# Tuning a minibinder against a Nocardia oxidase-family protein

The target is a pyridoxamine 5'-phosphate oxidase family protein from Nocardia.

Target sequence: MPCGRGRWPCFDFCWGSTRVGGSVEEVGKLVPRRDRPDTGRHMVELSRGEAMGLLATAPFGRIVFTSNALPAVRPVNHLVEPDGSVIVRTSLLPGLRSTGSVIVAYQADAIDPLQWLGWSVVVTGPARTVTAPDVLADYEHSLDAFVASGNNRVIVIEPTMVTGVRLVERPPEPTAR

The starting design is a helical minibinder of 68 residues: HDEDDAIDDFLRAKRQLKRAIESGDADAEDEARRLLREALRRLDPDVPEAEAEDYVDQFFRNAAARRN

Backbone model:
Amino acid sequence: MPCGRGRWPCFDFCWGSTRVGGSVEEVGKLVPRRDRPDTGRHMVELSRGEAMGLLATAPFGRIVFTSNALPAVRPVNHLVEPDGSVIVRTSLLPGLRSTGSVIVAYQADAIDPLQWLGWSVVVTGPARTVTAPDVLADYEHSLDAFVASGNNRVIVIEPTMVTGVRLVERPPEPTAR
Amino acid sequence: HDEDDAIDDFLRAKRQLKRAIESGDADAEDEARRLLREALRRLDPDVPEAEAEDYVDQFFRNAAARRN
Repeated sequence: MPCGRGRWPCFDFCWGSTRVGGSVEEVGKLVPRRDRPDTGRHMVELSRGEAMGLLATAPFGRIVFTSNALPAVRPVNHLVEPDGSVIVRTSLLPGLRSTGSVIVAYQADAIDPLQWLGWSVVVTGPARTVTAPDVLADYEHSLDAFVASGNNRVIVIEPTMVTGVRLVERPPEPTAR
Repeated sequence: HDEDDAIDDFLRAKRQLKRAIESGDADAEDEARRLLREALRRLDPDVPEAEAEDYVDQFFRNAAARRN
């Protein structure tokens, strides 16, 4: 789908096929500092492809939306399509009709609570309800609801903006002796 | 309502291509790629043919890589 003034969301990512020269190997060279709990942690920006690839591995995430002019957050299961579209099952989003879209954010992460190392990815873009019965049935077969409910919908989110960071520990300063 | 039908067709075609790849049926893959290309063109008639082909190729490669 082309970007710009088109009615369908833009996609221009490729995950799983990228051998970025610096991301994986550079992370592999970092040595955790076990004697210093929170010194030296830094964020490294992920490419779009790396971010979408990590998002696809997460078991669930959070959809962020506007409710009564305030931000609201709901945990949901998701899957990531080969074109980067994010599919979720959740209850109705305020202002979303069967024909139209609302802007949402979708966030997932994997951060080790002991090391405080890992990654976080946010996707921002239009969310649309899936209404065709056969498409709905396919997604419902492939994606469990986070909470069992009779009113769940299948929502497709276009990744118009993708922001990803990796939380890494810098190598310790050389010590004398 | 033509936009709604085009969106539905596009979503359906993506699912069909994923299923064809998972089954390993080359004839089903060829048909699903054709349907996805056509659905994309209906959704956005201004998209150049080459871009539609690139999208379908990239979708295919990404879907096939997951199976690995």

The site spans the target's acidic E81–D83 stretch and a run from R128 through a loop into the helix carrying D134, V135 and D138. The binder meets it mainly with helices 1 and 3. Nothing here was made or tested, so all structures and binding effects are predictions. Each mutant is compared with the parent sequence, meaning the best design so far.

## 1. R15->I and L40->E

Binder R15 forms a salt bridge with target E81, rests on D138 and Y139, and hydrogen-bonds to S142. Binder L40, in helix 2, has no lasting target contact. The predicted binding outlook is strongly negative, and the parent stays. No reliable bound structure emerges. Branched isoleucine may suit helix 1 poorly, or the new charge may disturb helix 2.

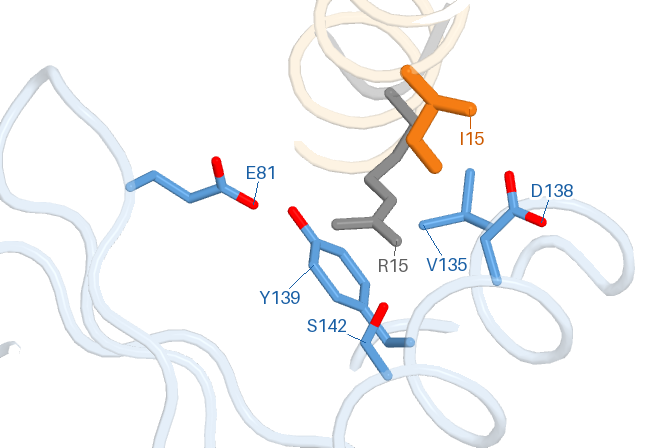
R15->I near target E81, D138, Y139 and S142, with the old side chain gray, the new one orange and target residues blue. The close-ups each come from a single predicted structure, whose polar contacts are dashed; the discussion ignores those that don't recur across predictions.

## 2. D8->L and L43->Y

Binder D8 lies against target A132, while binder L43 makes no consistent contact. Predicted binding deteriorates sharply, so both changes are dropped. The mutant has no dependable placement on the target, leaving no contacts to explain which change is responsible.

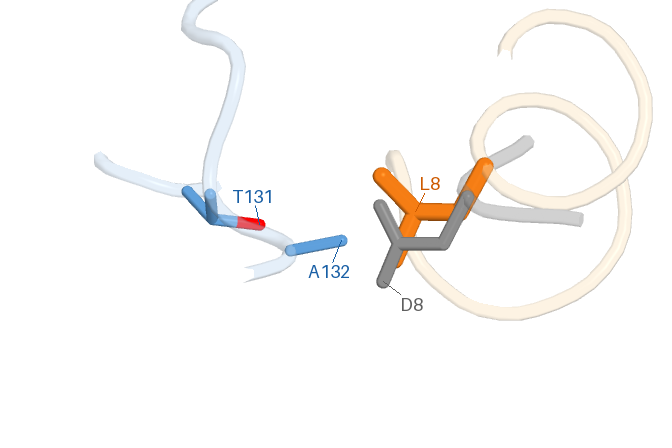
D8->L beside target T131 and A132.

## 3. K18->R and R66->M

Binder K18 pairs with target E81 and touches P82, and binder R66 hydrogen-bonds to the target's V80 backbone. Against the parent sequence, this mutant likely wins on binding, and it becomes the new parent. R18 keeps the lysine's contacts, while M66 settles on target W15 and P82. Methionine plausibly suits those nonpolar rings, though either change could supply the gain.

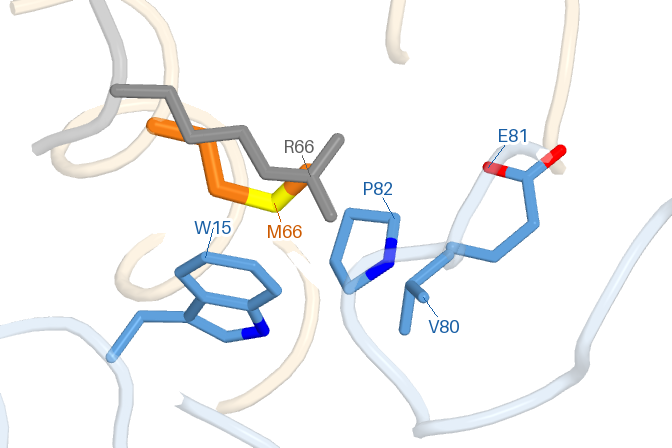
R66->M among target W15, V80, E81 and P82.

## 4. N62->D

Binder N62 rests on target W15 and P82 and hydrogen-bonds to the P82 backbone. With aspartate here, affinity will probably fall steeply, and the parent is kept. D62 still touches P82 but loses the hydrogen bond and W15, although binder D8 gains a bond to target T131. Asparagine can donate a hydrogen to a backbone carbonyl and charged aspartate cannot, which likely explains the loss.

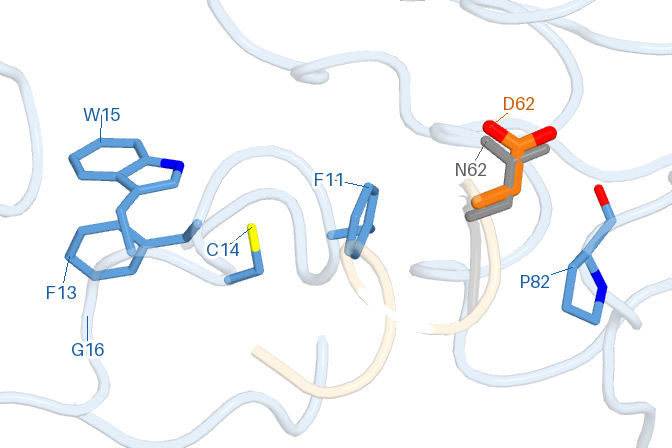
N62->D with target F11, W15 and P82.

## 5. F10->L

Binder F10, in helix 1, leans on target P9. Bearing leucine instead, the binder is predicted to bind less strongly, so F10 stays. L10 finds no stable partner on the target. Aromatic rings stack well against proline, and the smaller side chain probably falls short.

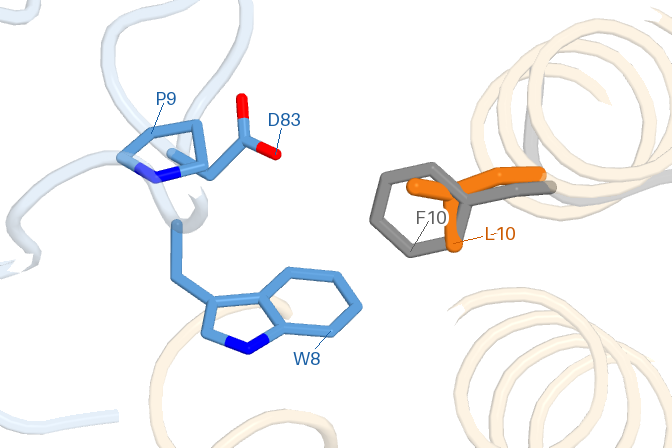
F10->L near target W8, P9 and D83.

## 6. Q58->R and N62->Y

In helix 3, binder Q58 touches target F11, and N62 holds its place on target W15 and P82. The computed outcome is a greatly destabilized complex, and neither change is kept. No trustworthy structure results. Losing the asparagine's backbone bond would fit mutant 4, but R58 may contribute too.

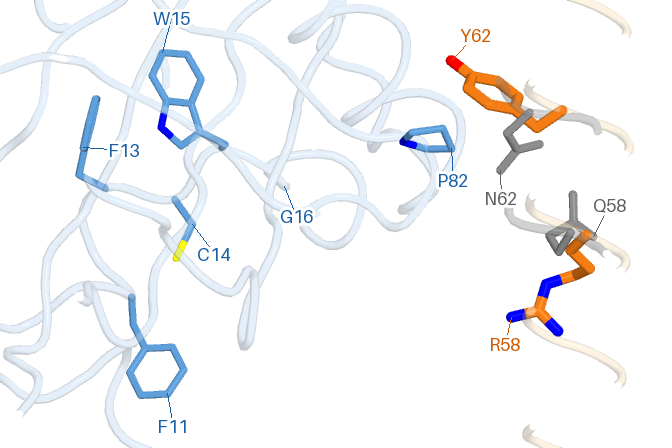
N62->Y and Q58->R near target F11, W15 and P82.

## 7. R12->Q and R18->Q

Binder R12 pairs with target D134 and touches V135, while binder R18 pairs with target E81 and touches P82. The modelled outlook for binding is very poor, so the parent stands. The mutant cannot be placed with confidence. Neutral glutamine forms no salt bridges, and this acidic surface probably needs at least one of these charges.

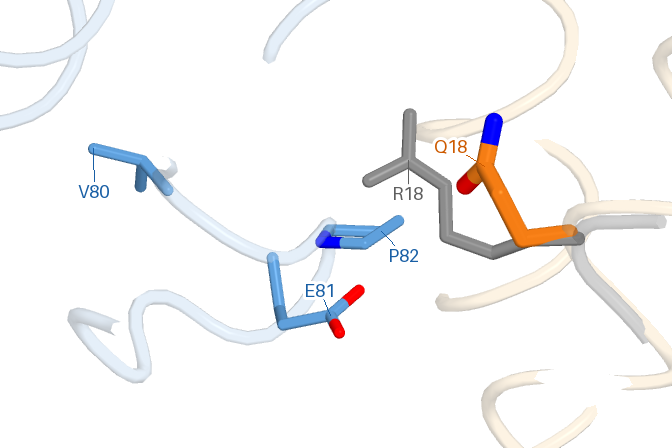
R18->Q, overlaid on the parent's pose, beside target V80, E81 and P82.

## 8. D44->Y

Binder D44 sits in a loop, where it touches and hydrogen-bonds to target W8. Predicted binding deteriorates after the change, which is discarded. Y44 still lies against W8, but the hydrogen bond is gone. The added ring apparently fails to make up for it.

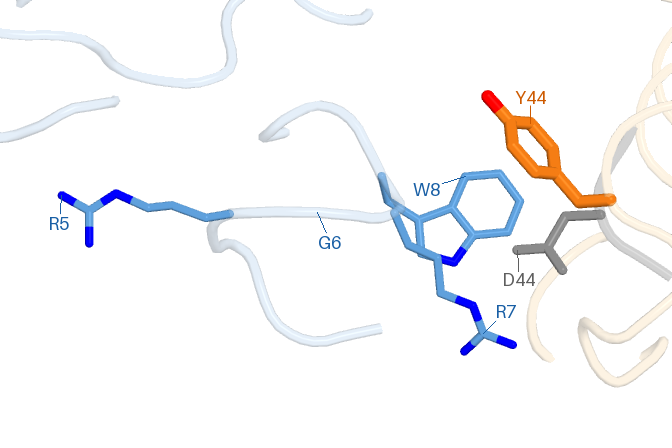
D44->Y beside target R7 and W8.

## 9. D8->Q

Binder D8 rests on A132 in the target's loop. Against the parent sequence, glutamine likely wins on binding, and it is carried forward. Q8 hydrogen-bonds to the backbone of target T129, T131 and A132 and to the T131 side chain, while lying along V130 to A132. Elsewhere, binder D4 gains a bond to the target's G100 backbone, and binder F10 and L43 meet target W8.

Glutamine reaches farther than aspartate, and its amide both donates and accepts hydrogen bonds. That seems well matched to exposed backbone, and leucine in mutant 2 offered no such groups.

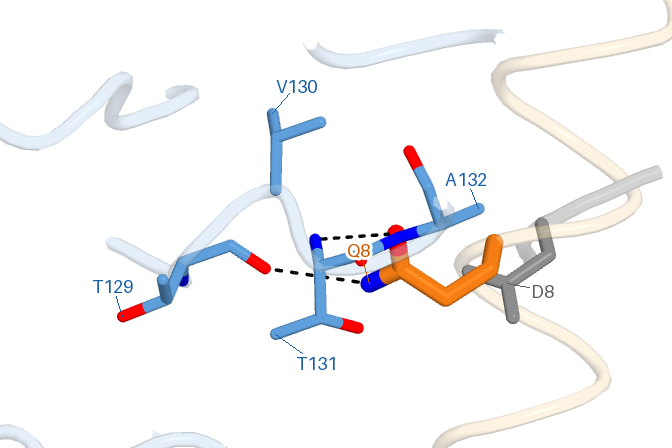
D8->Q along target T129, V130, T131 and A132.

## 10. R12->H and Q58->R

Binder R12 pairs with target D134 and touches V135. Binder Q58 now lies on target F11 and D12, hydrogen-bonding to the latter. With these changes, affinity will probably drop substantially, so the parent remains.

H12 keeps only a hydrogen bond to D134, R58 forms a salt bridge with target D12 but leaves F11, and binder R15 loses target S142. The new salt bridge may be a poor trade for the old, although neither change is tried alone.

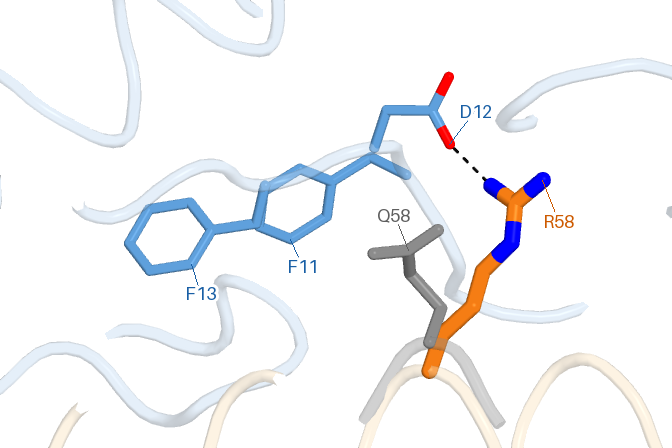
Q58->R with target F11, D12 and F13.

## 11. L40->K and D44->Y

In the current parent, binder L40 touches target W8 and binder D44 touches target R7. Bearing both changes, the binder is expected to bind with about the same strength, and the parent is retained.

K40 has no persistent contact, Y44 hydrogen-bonds to target E158, and binder F10, L43 and Y55 all lose target W8. The new bond may offset those losses, or W8 packing may matter little. Unlike in mutant 8, D44 has no hydrogen bond to give up.

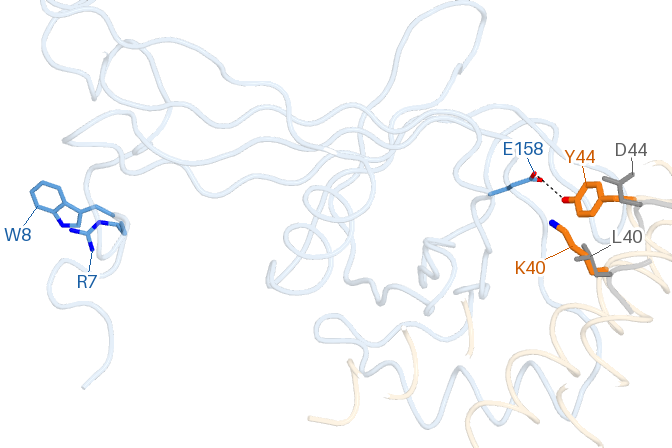
D44->Y and L40->K near target R7, W8 and E158.

## 12. R18->L and A65->V

Binder R18 pairs with target E81 and rests on P82, whereas binder A65 only grazes target W15. The predicted outcome is a much less stable complex, and both changes are set aside. No convincing bound arrangement appears. As in mutant 7, position 18 loses its charge, which suggests the E81 salt bridge matters, though a second change again clouds the picture.

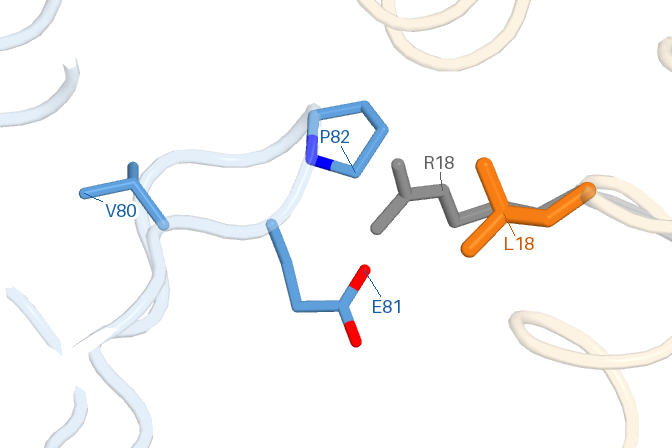
R18->L, overlaid on the parent's pose, near target V80, E81 and P82.

## 13. A63->M

Binder A63, in helix 3, sits against target P82. The computed binding outlook for methionine is strongly negative, and alanine stays. M63 still touches P82, but binder R18 loses that contact, and binder Q58 loses target F11 and its bond to target D12. The longer side chain probably crowds a snug spot and displaces its neighbors.

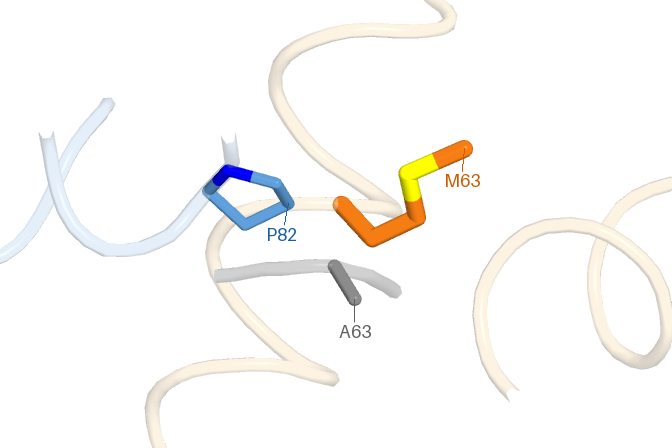
A63->M against target P82.

## 14. I7->F and R15->L

Binder I7 rests on target R128. Binder R15 pairs with target E81 and D138, touches Y139 and hydrogen-bonds to S142. Predicted binding improves, and this mutant becomes the parent sequence.

F7 covers target R128 and V156, and L15 lies on target V135 and D138. Binder L11 gains target V130 and V135, while binder R18 adds a salt bridge to D138. Helix 1 seems to build a broader nonpolar face as R18 takes over the charge pairing, though the credit cannot be divided. Mutant 1 therefore need not mean that position 15 requires arginine: isoleucine's shape or L40->E could explain it.

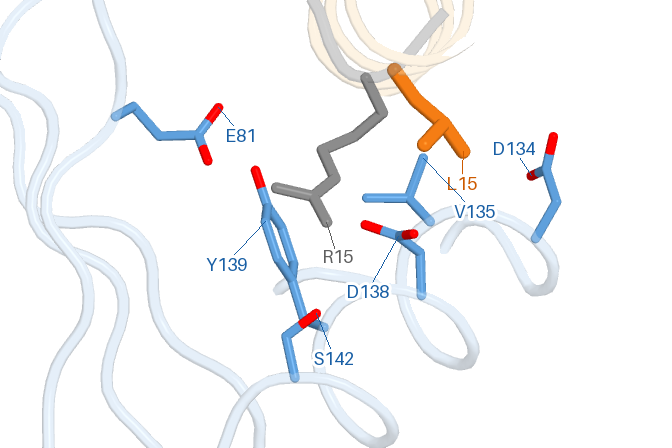
R15->L among target E81, V135, D138, Y139 and S142.

## 15. F7->H and F59->G

Binder F7 lies on target R128 and V156, and binder F59 on target P82 and D83. Against the parent sequence, this mutant likely loses on binding by a wide margin, and it is not kept.

H7 retains only R128, and G59 hardly reaches its partners. The binder shifts, with its F60 moving onto target P82 and its N62 losing hold there. Both changes remove nonpolar surface, and glycine also tends to weaken helices, so either could be responsible.

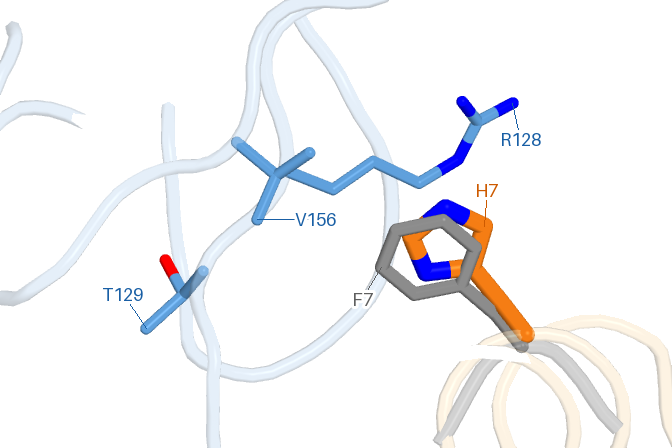
F7->H near target R128, T129 and V156.

## What this target wants

The best design is mutant 14, which carries I7->F, D8->Q, R15->L, K18->R and R66->M. It has a confidently modelled interface and is predicted to bind far better than the start.

Final sequence: HDEDDAFQDFLRAKLQLRRAIESGDADAEDEARRLLREALRRLDPDVPEAEAEDYVDQFFRNAAAMRN

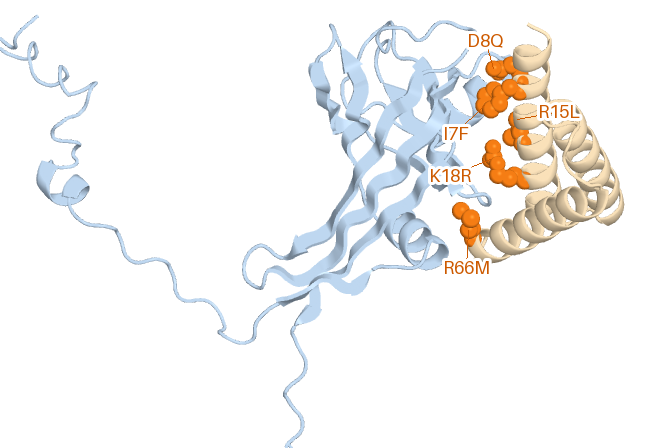
The final complex, with the target pale blue, the binder pale orange and side chains that differ from the start as orange spheres.

On binder helix 1, the predictions favor nonpolar F7, L11 and L15 across target R128, V130, V135 and V156, with the Q8 amide bonding to the T129–A132 backbone. They also favor keeping the aromatic F10. Positive side chains meet the target's acids: binder R12 with D134, K14 with D83, R18 with E81 and D138, and R19 with D138. K14 and R19 were never varied.

On binder helix 3, the favored design surrounds target P82 with aromatic F59, hydrogen-bond donor N62, small A63 and nonpolar M66, while Y55 bonds to target D83.

The clearest things to avoid are an acid at binder position 62 and bulk at 63. Paired changes also argue, less directly, against removing the charges at 12 and 18 or the phenylalanines at 7 and 59.